Mutating a nanobody against a GMP phosphodiesterase delta subunit domain-containing protein

The site on this GMP phosphodiesterase delta subunit domain-containing protein posed a mixed chemical problem. Its strands offered backbone hydrogen bonds, but these lay among hydrophobic and basic side chains, so a binder had to accommodate shape and charge together. Nothing was measured: every structure and outcome here was a computed prediction.

Target sequence: MNLRDADTGKIFWQKMEDFSAADREHEARVPKKLLKCRAVSREIEFWSEDALDDFRLEQRVHFNGTVIEEWHFKFGFVIPDSTNTWQNTIEAAPEAQMMPASALSGNVVIETLFYDGDRLLGTSRVRVFYV

Starting nanobody: QVQLVESGGGSVQPGESLRLSCQASGRLSDLKAVAWYRQAPGKQRELVARIIGDFERQYGDSAWGRFTISRDNTRNTVYLQMTSLNVEDTAVYYCNGNLNEGKPEEDEDGYWGRGTQVTVSS

Backbone model:
């Protein structure tokens, strides 16, 4: 996965990890300058052995257990045994934009639900550190 | 105590590529964060790229899509692959290492190499 400033296209963070693994909470140590971006471009790479008819994500941003933002992204049809890239633009919620990096760091968890239509494929959690 | 030694600097023309190397005297795997910084004459030292563990990378504004940091713990070496160089990339490039992942501002208290000069001129 990588993150870019959506306005400049500059990559500021990249991590190679299976973020879909549900057996643990993942960690991301992102540069705190992300909090100053108007929008962030996220690119993920994914693979599926089977075809997916309506691949989509639901994401919840938790700050100290309180959901401060929800996102929905729809990819659609996935060709079986294919590797795909998926780029999404993400604008931060006004509440997160008003908080200092030190208050957010280690206290933000992004919960992701992976779907094919209404069928849940898996879940993951990523704890974010703003460094 | 860890010593870091940079190499691979030199003079190149705009558009060319260079690969910088940073070799550690101890075990590189003991350094949780390793980074490349640069300082041009009359400018402040700036982060170019930082790697935490083996797979998490952070990039400064100067690197964007042109530079890649990597580490090889078996060779005790960290690399900076630089492509599409331009005259603004002329600087002394410094290797930095830390025992903890920390934050970029904490790198000042880590281990520093002596630097290697990169010069880009037409």
């Amino acid at each position: 996965m990588n993150l870019r400033d959506a306005d400049t296209g500059k990559i500021f963070w990249q991590k190679m990890e299976d973020f879909s693994a549900a057996d643990r909470e993942h960690e991301a140590r992102v540069p705190k300058k992300l909090l100053k971006c108007r929008a962030v471009s996220r690119e993920i790479e994914f693979w599926s052995e089977d075809a997916l008819d309506d691949f989509r994500l639901e994401q919840r941003v938790h700050f100290n257990g309180t959901v401060i933002e929800e996102w929905h992204f729809k990819f659609g049809f996935v060709i079986p045994d294919s590797t795909n890239t998926w780029q999404n633009t993400i604008e931060a919620a006004p509440e997160a934009q008003m908080m200092p990096a030190s208050a957010l760091s280690g206290n933000v968890v992004i919960e992701t639900l992976f779907y094919d239509g209404d069928r849940l494929l898996g879940t993951s959690r990523v704890r974010v550190f703003y460094v | 105590q860890v010593q870091l030694v940079e190499s691979g600097g030199g003079s190149v023309q705009p558009g060319e590529s260079l690969r910088l190397s940073c070799q550690a005297s101890g075990r590189l795997s003991d350094l949780k964060a390793v980074a490349w910084y640069r300082q041009a004459p009359g400018k402040q030292r700036e982060l170019v790229a930082r790697i935490i563990g083996d797979f998490e990378r952070q990039y400064g504004d100067s690197a964007w899509g042109r530079f890649t940091i990597s580490r090889d713990n078996t060779r005790n070496t960290v690399y900076l692959q630089m492509t599409s160089l331009n005259v603004e990339d002329t600087a002394v490039y410094y290797c930095n290492g830390n025992l903890n992942e920390g934050k970029p501002e904490e790198d000042e208290d880590g281990y520093w190499g002596r630097g290697t000069q990169v010069t880009v001129s037409s």

Numbering runs sequentially along each chain, without an antibody scheme. Initially, the binder's CDR2 paired with the backbone of target F12, Q14 and M16, while CDR3 reached target R29, K32 and V131. Each variant was made from the best binder so far, called the parent sequence, and compared with it.

1. P104N, when placed in the parent sequence, shifted predicted binding unfavorably. The CDR3 proline had rested against target V131, which asparagine only grazed, and binder K103 lost its contact with that valine too. Proline may have supplied both a nonpolar surface and a useful loop shape.

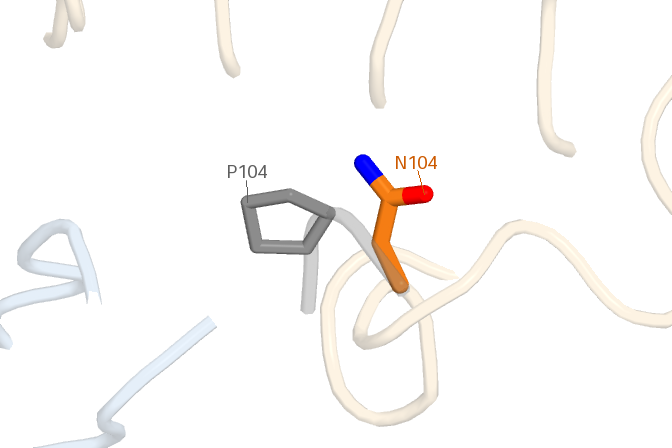
P104N, with the old binder overlaid on the new pose, the old side chain gray and the new orange; target residues, blue elsewhere, are too distant to appear. Throughout, dashed lines are the polar contacts of just the one model drawn; the text goes by what most predictions agree on, which may be fewer bonds.

2. The computed outcome of R57Y was no real change in binding. This CDR2 position kept its backbone hydrogen bond with target Q14, and the ring added packing against the same residue without evident benefit. The parent sequence kept arginine.

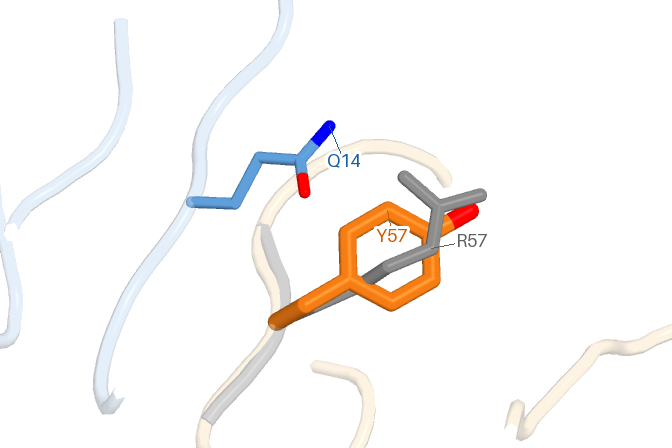
R57Y beside target Q14.

3. As for E56T, the variant was predicted to bind far more loosely. The CDR2 glutamate had formed a salt bridge with target K15 and hydrogen bonds to target W13 and the R29 backbone, while packing against all three. Short, neutral threonine probably could not sustain that network, and no reliable binding arrangement emerged.

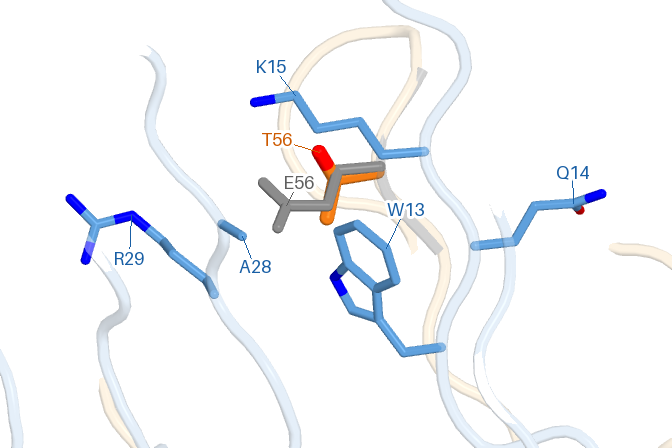
E56T overlaid on the earlier pose, with target W13, K15 and R29.

4. With E56T/P104L introduced, predicted affinity fell sharply, and the binder could not be placed with confidence. The pair removed both the CDR2 glutamate and the CDR3 proline that had touched target V131. Since E56T alone had caused a large loss, little could be learned about leucine.

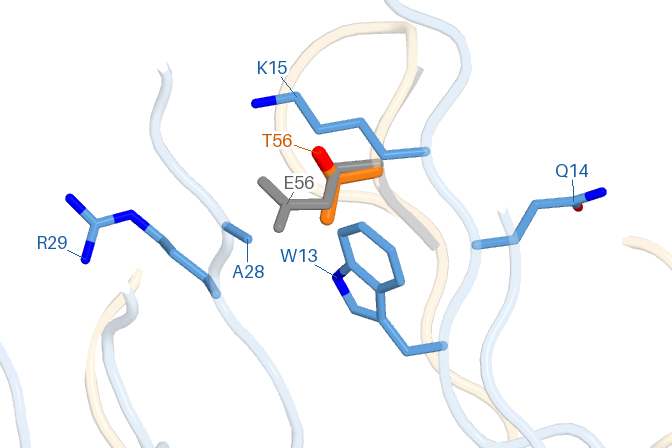
E56T from the double variant, overlaid on the earlier pose near target W13, K15 and R29.

5. As far as modelled binding went, E56D/Y59F was severely detrimental, leaving the binding geometry uncertain. Aspartate kept the charge but was one methylene shorter, perhaps too short to span target W13, K15 and R29. Binder Y59, which lay against target I11, also lost its hydroxyl, so the two effects were not separated.

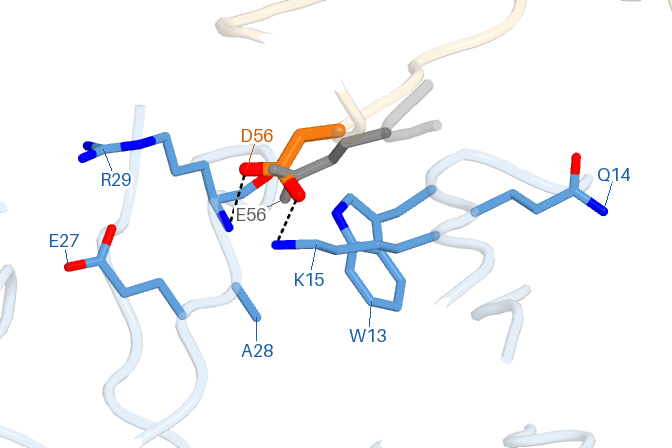
E56D among target W13, K15, E27 and R29.

6. By the model's reckoning, the I52L variant was a weaker binder than the parent sequence. Both isomers touched target R29 from CDR2, but binder P104 left target V131 and binder E105 lost its salt bridge with target K32. Moving the side-chain branch may have disturbed how CDR3 settled.

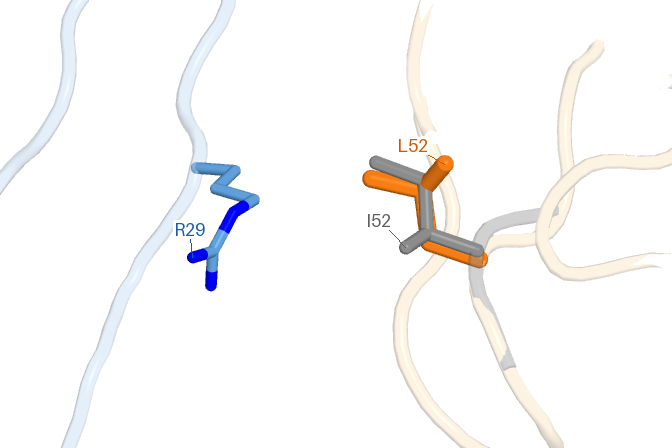
I52L beside target R29.

7. Placing Q58F in the parent sequence shifted predicted binding very unfavorably. The CDR2 glutamine had hydrogen-bonded to the backbone of target R29 and leaned on target P31. A phenyl ring is bulkier and cannot donate that bond, which may explain why no dependable complex was obtained.

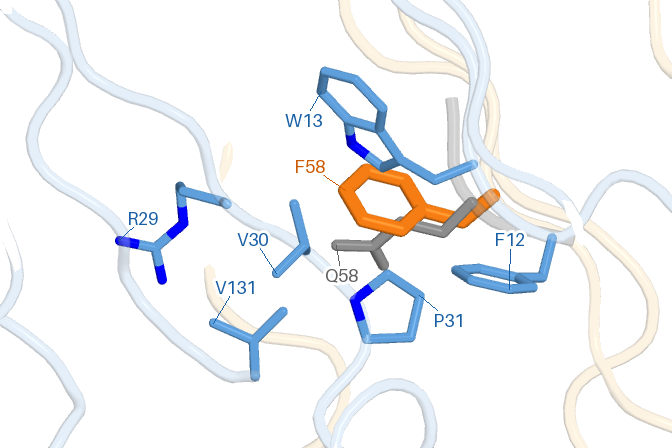
Q58F with target W13, R29, V30 and P31.

8. The predicted outcome of F55S/E105W was a loss of binding. In CDR2, serine still touched target M16 and bonded to its backbone, but the backbone-to-backbone pairing disappeared. In CDR3, tryptophan traded the salt bridge with target K32 for packing against target P31 and K32 and a hydrogen bond to the target V131 backbone. Binder E101 also approached the like-charged target E27. Neither mutation could be blamed alone.

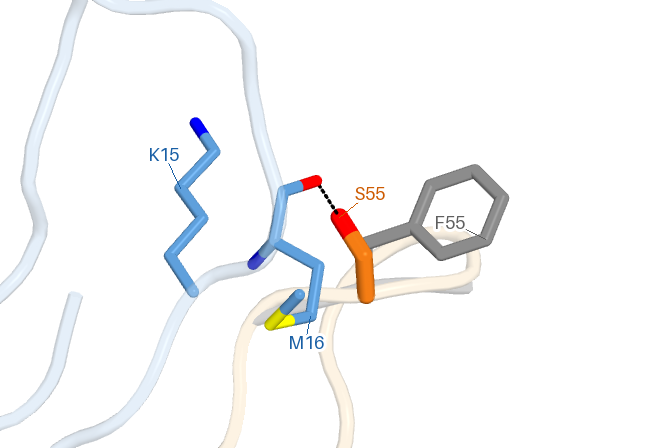
F55S beside target K15 and M16.

9. With R57N, the nanobody was expected to bind more loosely. Asparagine preserved the backbone pairing with target Q14 and added packing there, much as tyrosine had. The contacts did not explain the loss.

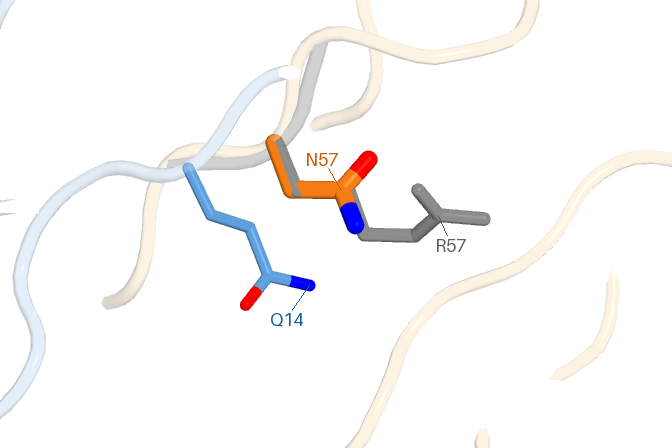
R57N beside target Q14.

10. With Y59S introduced, computed affinity fell steeply. The backbone at this CDR2 position still bonded to target F12 and K33, but the ring's contact with target I11 was gone, as were CDR3 contacts from K103 and E105. Binder W64 picked up contact with target I11, apparently too little to replace the aromatic bulk.

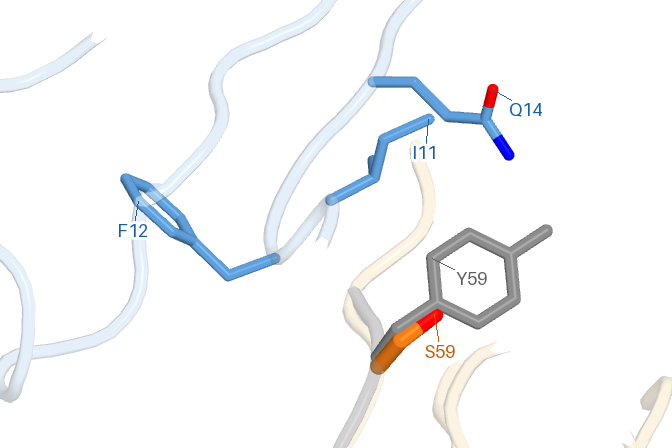
Y59S with target I11, F12 and Q14.

11. For predicted binding, Y59F/E101R was detrimental. Phenylalanine kept the backbone bonds and lay against target Q14 instead of I11. In CDR3, arginine gave up the salt bridge with target R29 and found no stable partner, and the bridge from binder E105 to target K32 also vanished. Reversing the charge near target R29 was a plausible cause.

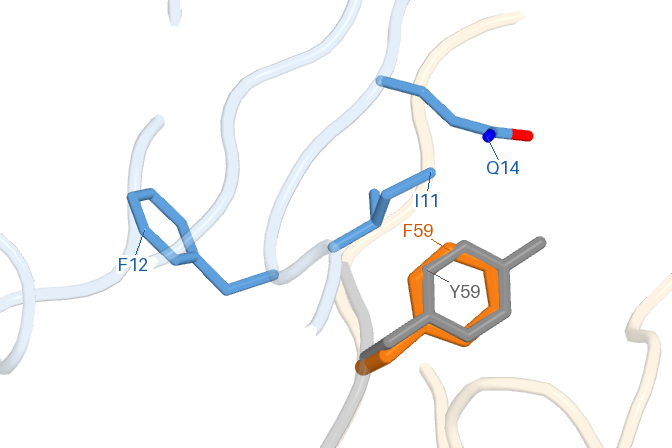
Y59F from Y59F/E101R, with target I11, F12 and Q14.

12. The model rated the Y59F/E101F variant a stronger binder, and it became the parent sequence. Binder F59 nestled against target I11, F12 and Q14. Binder F101 exchanged the salt bridge for a backbone hydrogen bond to target R29 and took over the target V131 contact from binder K103 and P104. The binder G102 backbone also gained a bond to target S105. The gain came despite binder K32 approaching the like-charged target R29. Comparison with variant 11 favored phenylalanine over arginine at 101, but the contribution of Y59F was not isolated.

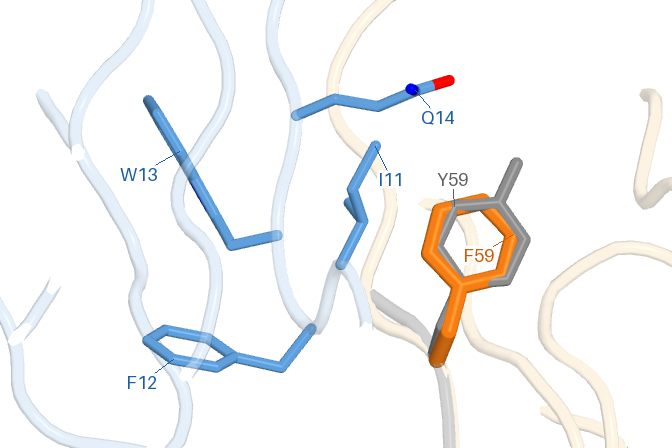
Y59F from Y59F/E101F, with target I11, F12, W13 and Q14.

13. Q58R, placed in the new parent sequence, shifted predicted binding strongly for the worse. Glutamine's contacts with target R29 and P31 gave way to an unresolved binding mode. Together with Q58F, this suggested a snug polar site poorly suited to larger side chains.

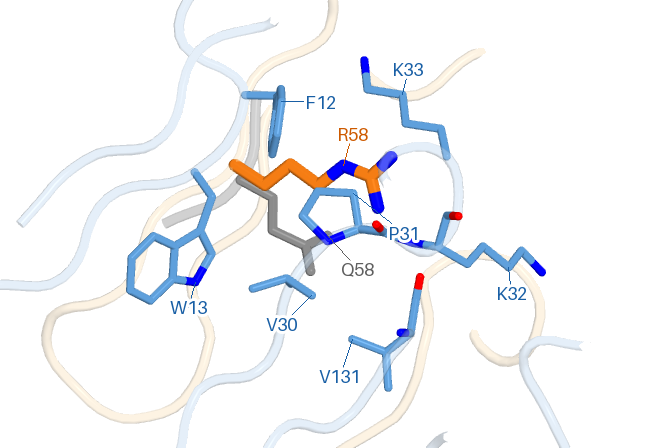
Q58R overlaid on the earlier pose, with target F12, W13, V30 and P31.

14. The modelled outcome of E56M/F101Y was a large loss of binding. The nanobody adopted a different orientation, with M56 against target F75 and W86 and binder Y101 lacking a consistent partner. Losing the glutamate network was the likelier cause, given E56T, although the added hydroxyl was not tested alone.

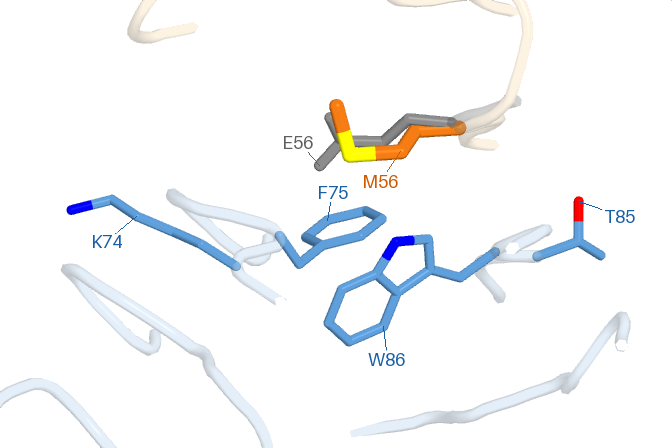
E56M, with the old binder overlaid on the new pose near target K74, F75, T85 and W86.

15. As for R57Q, the variant was predicted to bind far more loosely. Glutamine kept the backbone pairing with target Q14 and added a hydrogen bond and packing there. However, binder G102 lost its bond to target S105, and binder P104 left target A101 and S102. These CDR3 losses may have outweighed the local gains, though why they arose was unclear.

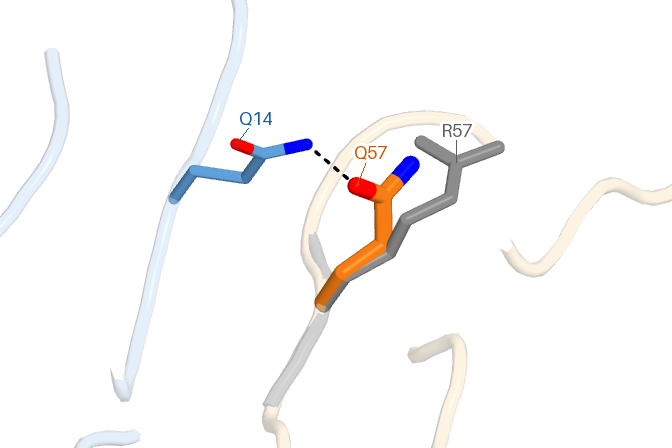
R57Q beside target Q14.

16. With G102D introduced, predicted affinity rose, and the mutation joined the parent sequence. Aspartate kept glycine's backbone bond to target S105, added a salt bridge with target R29 and touched target F129. CDR3 thus regained an acidic partner for that arginine while keeping F101, which plausibly accounted for the gain.

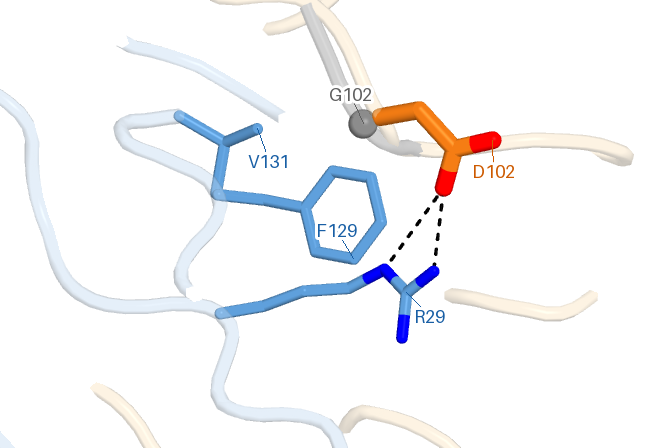
G102D with target R29, F129 and V131.

17. As far as computed binding went, F101R was detrimental. Arginine formed a salt bridge with target E27 but lay against the positive target R29 and gave up the ring's contact with target V131. Binder D102 also lost its contacts with target S105 and F129. One new ion pair apparently did not repay the repulsion and lost packing.

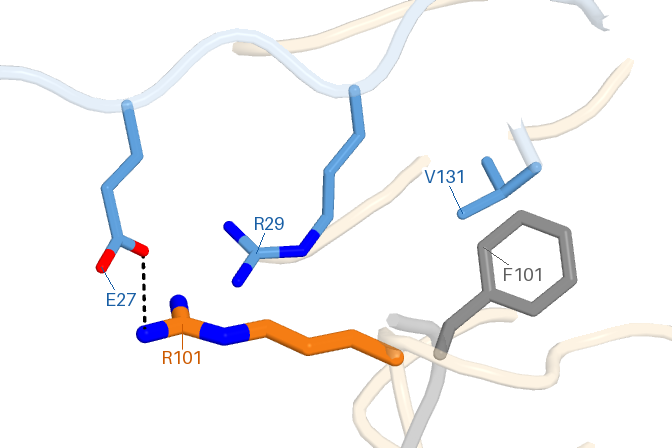
F101R with target E27, R29 and V131.

The best design was variant 16, carrying Y59F/E101F/G102D. Its interface was confidently modelled, and its predicted binding was far better than that of the starting nanobody.

Final sequence: QVQLVESGGGSVQPGESLRLSCQASGRLSDLKAVAWYRQAPGKQRELVARIIGDFERQFGDSAWGRFTISRDNTRNTVYLQMTSLNVEDTAVYYCNGNLNFDKPEEDEDGYWGRGTQVTVSS

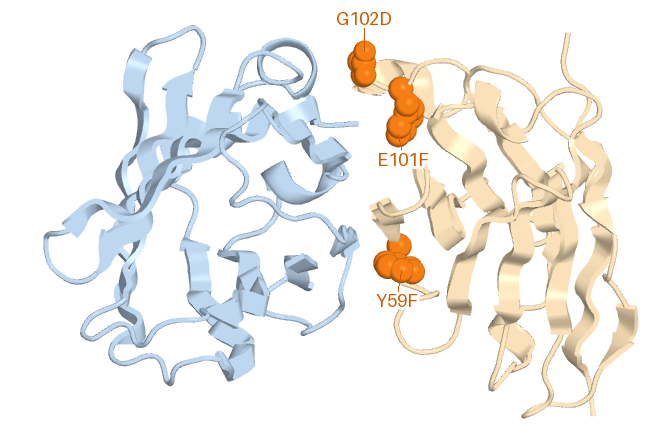
The final complex, with the target pale blue, the binder pale orange and the side chains that differ from the start as orange spheres.

For this target, the predictions favored a CDR2 paired with the backbone of target F12, Q14 and M16 and held by two polar side chains: binder E56, spanning target W13, K15 and R29, and binder Q58, bonded to the target R29 backbone. Every variant that altered either fared far worse. They also favored an aromatic ring at binder position 59, isoleucine over leucine at 52, and arginine or tyrosine over the amides at 57.

In CDR3, the favored combination was a hydrophobic ring at 101 against target V131 and an acid at 102 facing target R29, with proline retained at 104. The predictions argued against arginine at 101, and against judging a mutation by its new local contacts without checking what was lost elsewhere.